# Minibinder variants against a YgiT-type zinc finger protein

The target is a bacterial YgiT-type zinc finger protein.

Target sequence: MESTNFWQGETCEYCEGQIVEKRVTLHRKVKGEYVLIENVPAGVCAECGTRYFAANVLKTVEENIRGRRNADRTIVVPVYAF

Starting binder: SEIEDLLFDVLMVLGNVDNVKLIYGERPDGGVKAKFEFAEEVKKSENYRRALKILERLKKFPEVTIID

Modelled complex:
Amino acid sequence: MESTNFWQGETCEYCEGQIVEKRVTLHRKVKGEYVLIENVPAGVCAECGTRYFAANVLKTVEENIRGRRNADRTIVVPVYAF
Amino acid sequence: SEIEDLLFDVLMVLGNVDNVKLIYGERPDGGVKAKFEFAEEVKKSENYRRALKILERLKKFPEVTIID
Repeated sequence: MESTNFWQGETCEYCEGQIVEKRVTLHRKVKGEYVLIENVPAGVCAECGTRYFAANVLKTVEENIRGRRNADRTIVVPVYAF
Repeated sequence: SEIEDLLFDVLMVLGNVDNVKLIYGERPDGGVKAKFEFAEEVKKSENYRRALKILERLKKFPEVTIID
């Protein structure tokens, strides 16, 4: 089944702006590791930028992280001490 | 955040979330808001009972709303 416009017609909880369907990158920290999840379907308020996520989307994200399916790619992040 | 960690734990414990109405919003500054609404058949499930301790912790955050 093609994705539906889950957020179509919804208004922002904070400012009553229009929520627009978008794909975003999520950042998660899991047991001391940082994980990026790209192309996550989300609703984004056009006025204030608040990002909204459906329960099934968030569950799928967490299942991938906890299941530790192989990452599609890895990046190197430099760390600087003060 | 603690809210995010608890929220994800709830979702994993619940299993099938098709009958869970969740609006989870994340502000650009990192603030969050979560609003849960559970169907009555979900509230009778064993998975929901296992989630209750986590839901009670989530309810203590002013950013979280659980609708009866």

Every structure and every effect on binding described here is a computer prediction, not a measurement.

## A binder loop and helix 1

Step 1 makes the edit S45→T, and the ranking holds about level. This binder loop position has no lasting contact with the target as either serine or threonine, so the extra methyl group presumably has nothing to act on. The starting design remains the incumbent, the best so far and the basis for the next step.

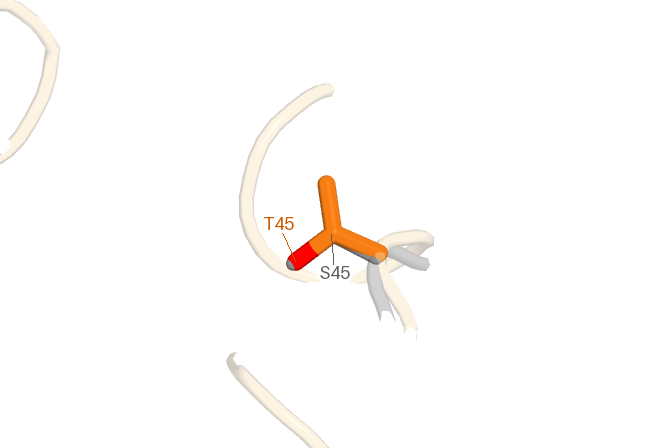
S45→T, with the old binder laid onto the new pose, the old side chain gray and the new one orange; target residues, blue in close-ups, are too distant to appear. The close-ups each come from a single predicted structure, whose polar contacts are dashed; only those that persist from model to model count as bonds in the text.

Step 2, F8→V + L11→Q, ranks far worse. In the incumbent's helix 1, F8 rests against target R28, L58 and E62, and L11 against target L58 and K59. The variant cannot be placed reliably on the target. Shrinking one hydrophobic side chain and making the other polar may uncover target L58, but this step cannot separate the two edits.

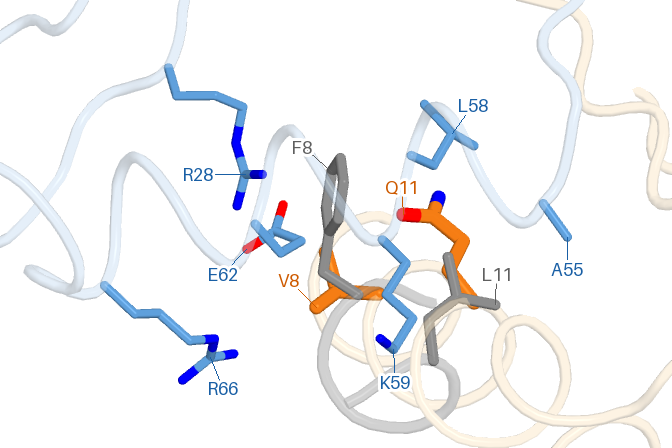
F8→V + L11→Q, with target R28, A55, L58, K59, E62 and R66.

## Strand 1, helix 1 and the loop between them

With Y24→M, step 3 ranks about the same, and the incumbent stays. Binder Y24, in strand 1, forms a backbone hydrogen bond with target F53 and leans on target L58. Methionine touches both without that bond, and binder K33 loses its packing and salt bridge with target E13. A flexible hydrophobic side chain seems an adequate substitute for the ring.

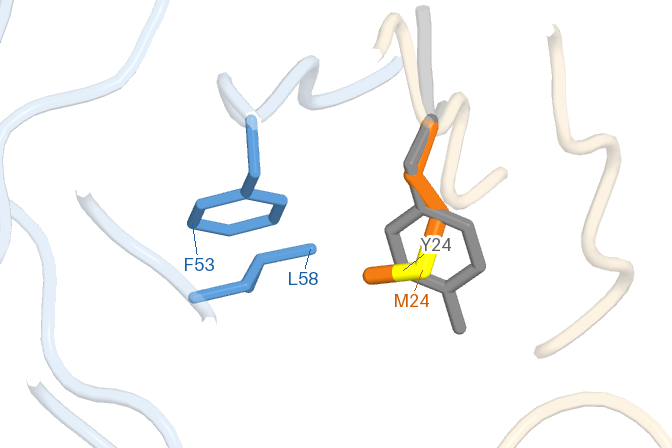
Y24→M beside target F53 and L58.

Step 4 combines E4→H + I23→M and ranks better, becoming the incumbent. In helix 1, binder position 4 only grazes target R28 before the edit, and R28 and E62 after it. In strand 1, I23 meets target Y52, whereas the longer methionine also reaches target W7. Elsewhere, binder K21 gains a salt bridge to target E10, and the backbone of binder V32 gains a hydrogen bond to target Y14. Binder M12 trades target E62 for K59, and binder K33 loses its salt bridge to target E13. Methionine suits aromatic neighbors and is a plausible contributor, though neither edit is tested alone.

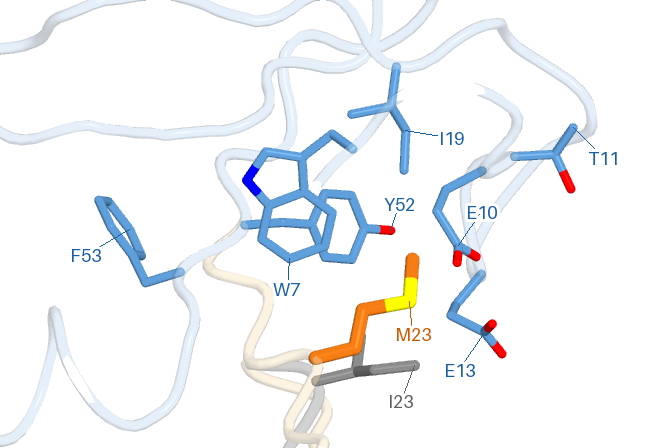
I23→M among target residues including W7, E10 and Y52.

V17→W, in step 5, ranks far worse. From the loop after helix 1, binder V17 nestles against target A55, N56 and K59. Tryptophan keeps A55 and K59 but loses N56, and the backbone hydrogen bond from binder G15 to target K59 disappears. The large ring probably pushes the loop out of its close fit with the target helix.

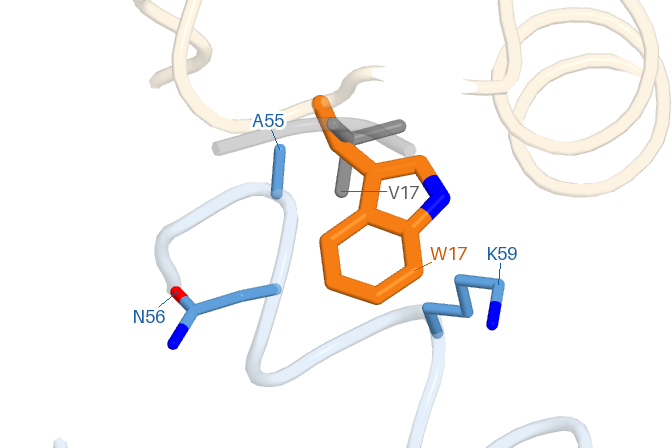
V17→W next to target A55, N56 and K59.

Step 6 tries F8→Y, with no real change in rank. Binder F8 now lies against target L58 and E62, while tyrosine contacts E62 and R66. Its hydroxyl may favor these charged neighbors over the leucine, in a roughly even exchange. The incumbent keeps phenylalanine.

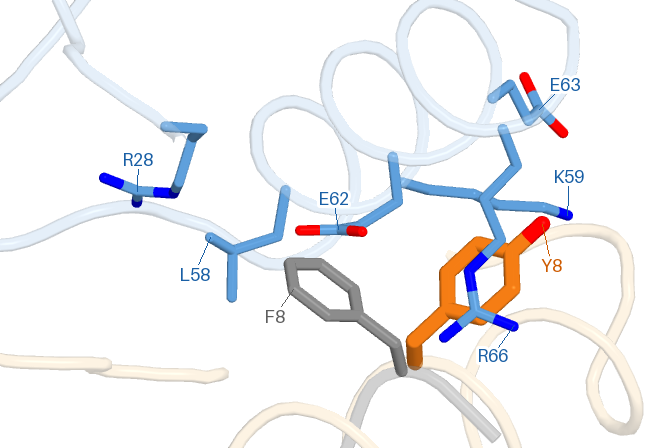
F8→Y, with nearby target residues including L58, E62 and R66.

## The binder's strands

In step 7, M23→Y ranks worse. Tyrosine retains methionine's contacts with target W7 and Y52, and adds packing and a hydrogen bond with target E10. However, binder L11 leaves target A55, and two hydrogen bonds from strand 2 vanish: binder V32 to target Y14, and binder K33 to the backbone of target E13. The rigid ring appears to buy its local gains at the expense of the wider fit.

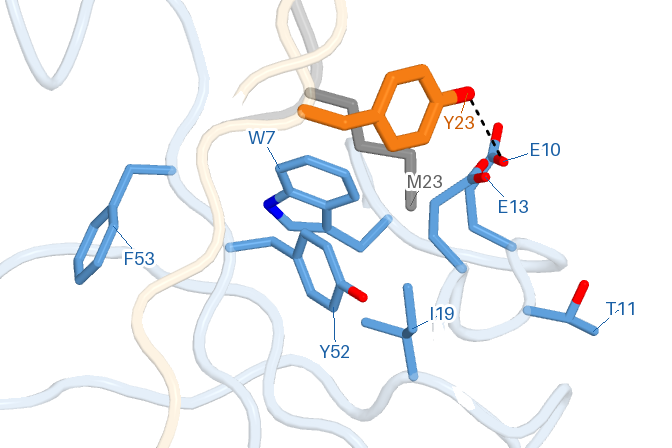
M23→Y and its target neighbors, including W7, E10 and Y52.

The pair E26→D + R27→I ranks far worse in step 8. Aspartate keeps binder E26's backbone pairing with target R51 and adds a salt bridge to it, but no longer covers target F53. Isoleucine only brushes target Y14, on which binder R27 rests. Binder P28 leaves target G49 and both strand 2 hydrogen bonds go, although the backbone of binder L11 gains one to target K59. Shorter side chains may loosen this end of the strand, with each edit's share unknown.

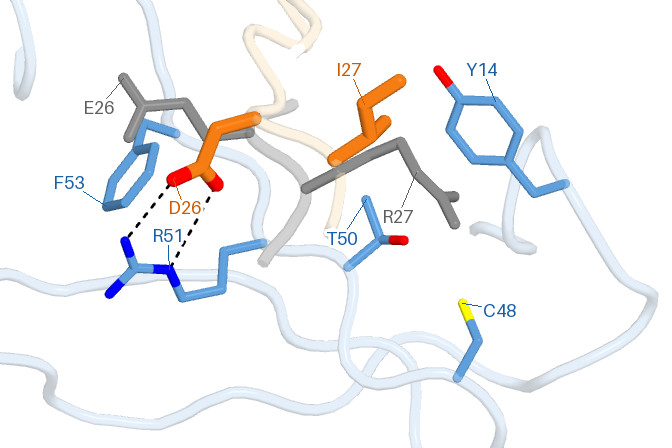
E26→D + R27→I, with target Y14, C48, T50, R51 and F53.

Step 9, V20→M, ranks worse than the incumbent. At this position early in binder strand 1, both side chains make only glancing contact with target A55. The contacts do not explain the drop.

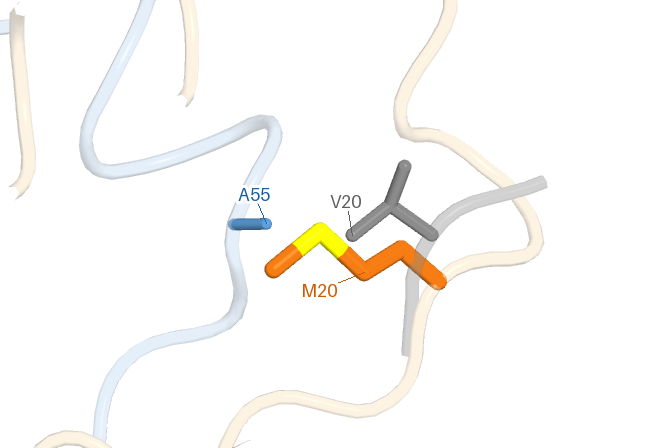
V20→M near target A55.

## Facing the target helix

M12→E leaves the ranking essentially unchanged in step 10 and is not kept. Binder M12, in helix 1, lies against target K59. Glutamate instead forms a salt bridge with target R68, while the backbone of binder L11 picks up a hydrogen bond to target K59. The polar gains seem to offset the lost packing.

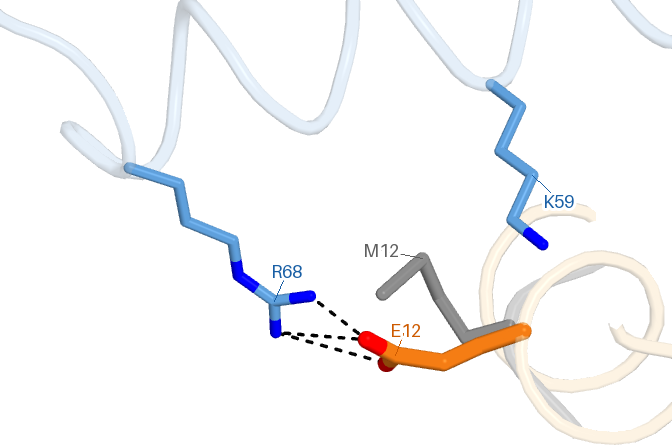
M12→E with target K59 and R68.

Step 11 introduces F8→M and roughly ties with the incumbent, which stays. Methionine touches target L58 and E62 just as phenylalanine does, and binder M12 shifts from target K59 to E62. An aromatic ring appears unnecessary at binder position 8.

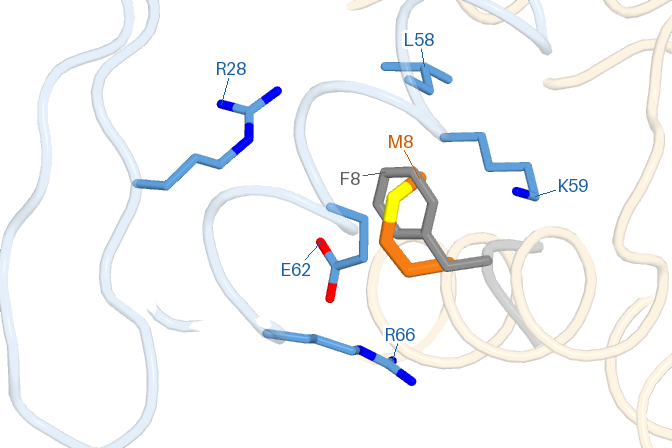
F8→M alongside target R28, L58, K59, E62 and R66.

After L22→W in step 12, the design ranks far worse. Both side chains reach from strand 1 to target A55, but the hydrogen bonds from binder V32 and K33 to target Y14 and E13 are lost, while binder F8 gains contact with target E63. Such scattered changes suggest that the binder shifts to accommodate the bulky ring.

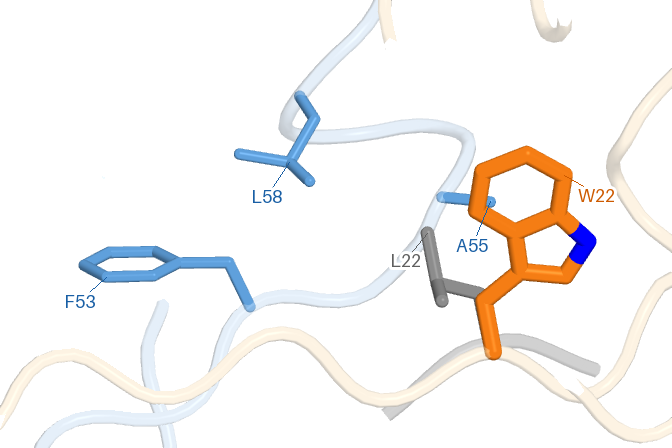
L22→W beside target F53, A55 and L58.

## Charged positions in and around the strands

Step 13 makes K21→N, which ranks worse. Binder K21, in strand 1, forms a salt bridge with target E10, whereas the shorter, neutral asparagine finds no stable partner. Binder L11 also loses target A55, and binder K33 its hydrogen bond to the target E13 backbone. A long, positive side chain seems well matched to this acidic target loop.

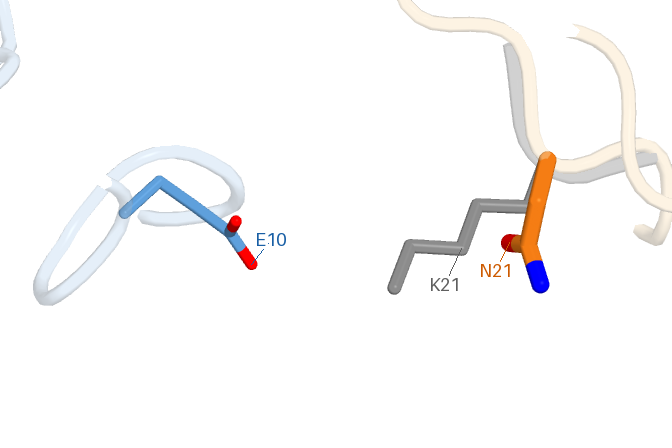
K21→N with target E10.

E26→L + K35→A, step 14, also ranks worse. Leucine preserves the backbone pairing with target R51 but loses glutamate's contact with target F53. In strand 2, alanine gives up the packing and salt bridge that binder K35 makes with target E13, and binder K33 loses its hydrogen bond to that same residue. Releasing target E13 is a reasonable explanation, but either edit could contribute.

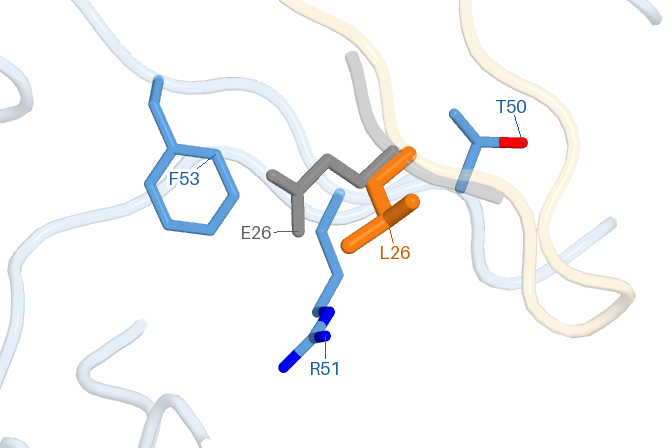
E26→L next to target T50, R51 and F53.

Step 15 pairs V17→D + R27→T, and the result ranks far worse. In the incumbent, V17 sits against target A55, N56 and K59, and R27 against target Y14. The variant has no trustworthy placement, so its contacts are unknown. Burying a charge in the snug loop site could be costly, as could shortening the side chain that covers target Y14.

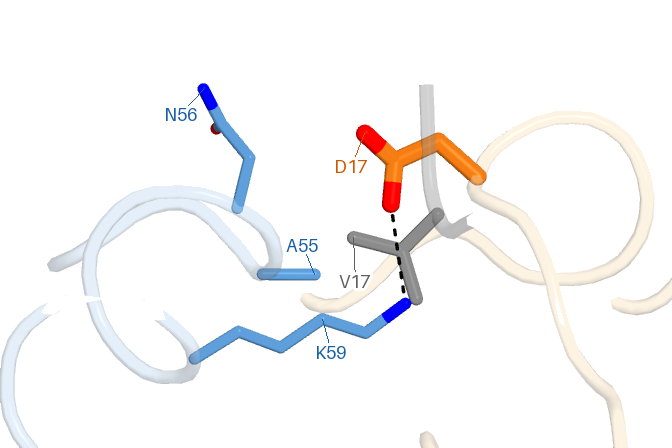
V17→D with target A55, N56 and K59.

On its own, R27→W ranks far worse in step 16. Tryptophan still contacts target Y14, but its neighbors rearrange: binder E26 leaves target F53, binder P28 moves from target G49 to Y14, and binder V32 loses its hydrogen bond to target Y14. A new salt bridge from binder K33 to target E13 and a hydrogen bond from the binder L11 backbone to target K59 do not compensate. Slender, flexible arginine can probably lie along the tyrosine ring without displacing its neighbors.

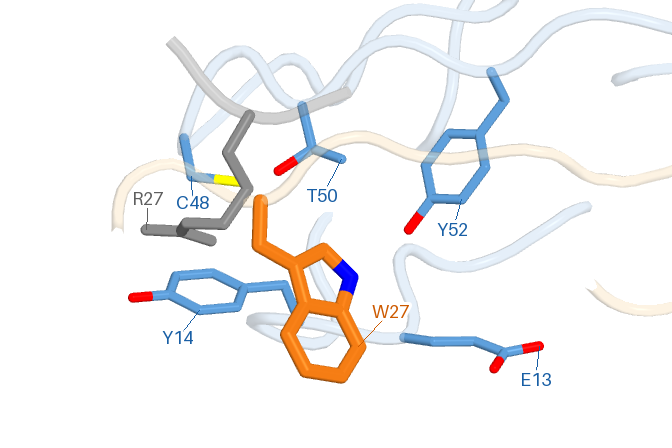
R27→W amid target E13, Y14, C48, T50 and Y52.

## Helix 1 near target L58 and E62

Step 17 applies F8→V alone; it ranks better and becomes the incumbent. Valine keeps phenylalanine's contact with target E62 and drops the one with target L58, while binder M23 gains contact with target E10. Since tyrosine and methionine only tie with phenylalanine, a compact side chain may let the binder settle more comfortably. The result also points to L11→Q as the likely liability in step 2, although that step used an earlier incumbent.

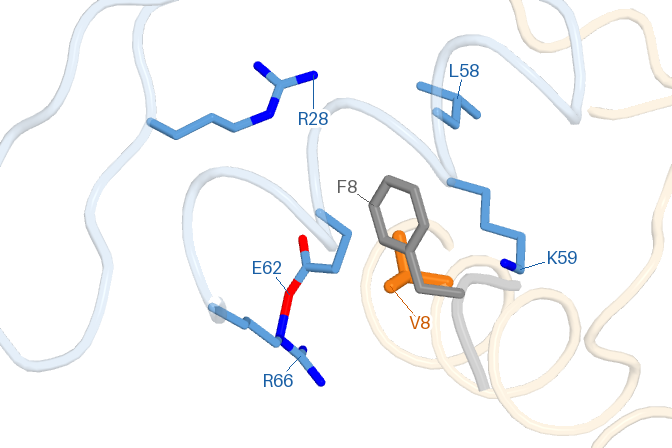
F8→V with target R28, L58, K59, E62 and R66.

L7→V ranks better in step 18 and is carried forward. Leucine and valine both merely skim target L58, so the contacts offer no explanation. Less bulk on this side of the binder helix is one possibility.

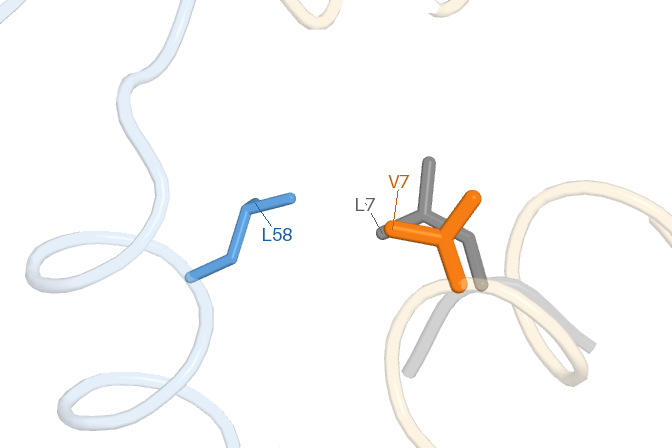
L7→V near target L58.

In step 19, V7→Y ranks far worse, leaving the incumbent in place. Tyrosine presses against target L58, which valine hardly reaches. Binder E26 and K33 gain salt bridges to target R51 and E13 respectively, but binder Y24 loses its packing against target F53. The ring may crowd the junction of helix and strand, consistent with valine outranking leucine here.

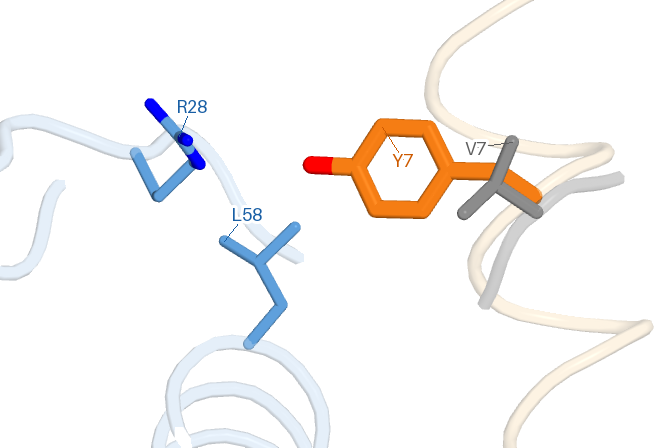
V7→Y beside target R28 and L58.

## The whole interface

The overall best is the step 18 design, which carries E4→H + L7→V + F8→V + I23→M. It ranks far better than the start, and its interface is predicted with confidence.

Final binder: SEIHDLVVDVLMVLGNVDNVKLMYGERPDGGVKAKFEFAEEVKKSENYRRALKILERLKKFPEVTIID

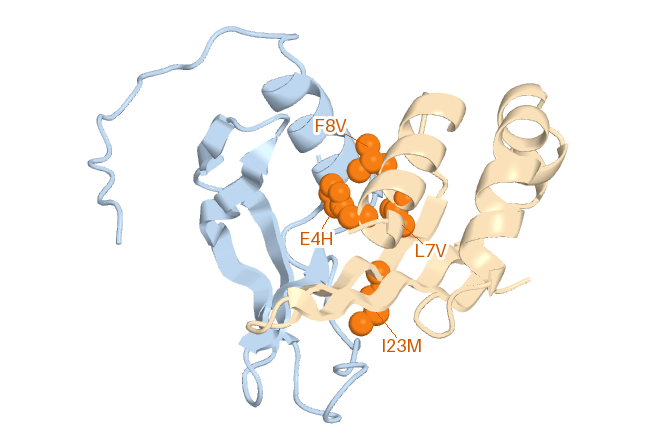
The final complex, with the target pale blue, the binder pale orange and the side chains that differ from the start as orange spheres.

Against the target helix, the predictions favor hydrophobic side chains of modest size. Valine ranks best of those tried at binder positions 7 and 8. Binder L11 covers target A55 and L58, and binder V17, V20 and L22 gather around target A55, with the binder G15 backbone bonded to target K59. Binder position 12 accepts either methionine or glutamate.

Along the target strand, the favored design pairs the backbones of binder Y24 and E26 with target F53 and R51, though methionine also serves at position 24. Long, flexible side chains meet the aromatic residues: binder M23 on target W7 and Y52, and binder R27 on target Y14. Binder K21 and K35 supply positive charge to target E10 and E13, while binder V32 and K33 hydrogen-bond to target Y14 and E13.

The predictions disfavor large aromatic rings at binder positions 7, 17, 22, 23 and 27, methionine at 20, and loss of the lysine at 21. Polar replacements at 11 and 17, shorter side chains at 26 and alanine at 35 are suspect, though seen only in paired edits. Several lower-ranked variants gain a hydrogen bond or salt bridge, so a new contact counts for little in these predictions if the surrounding helix and strand contacts are disturbed.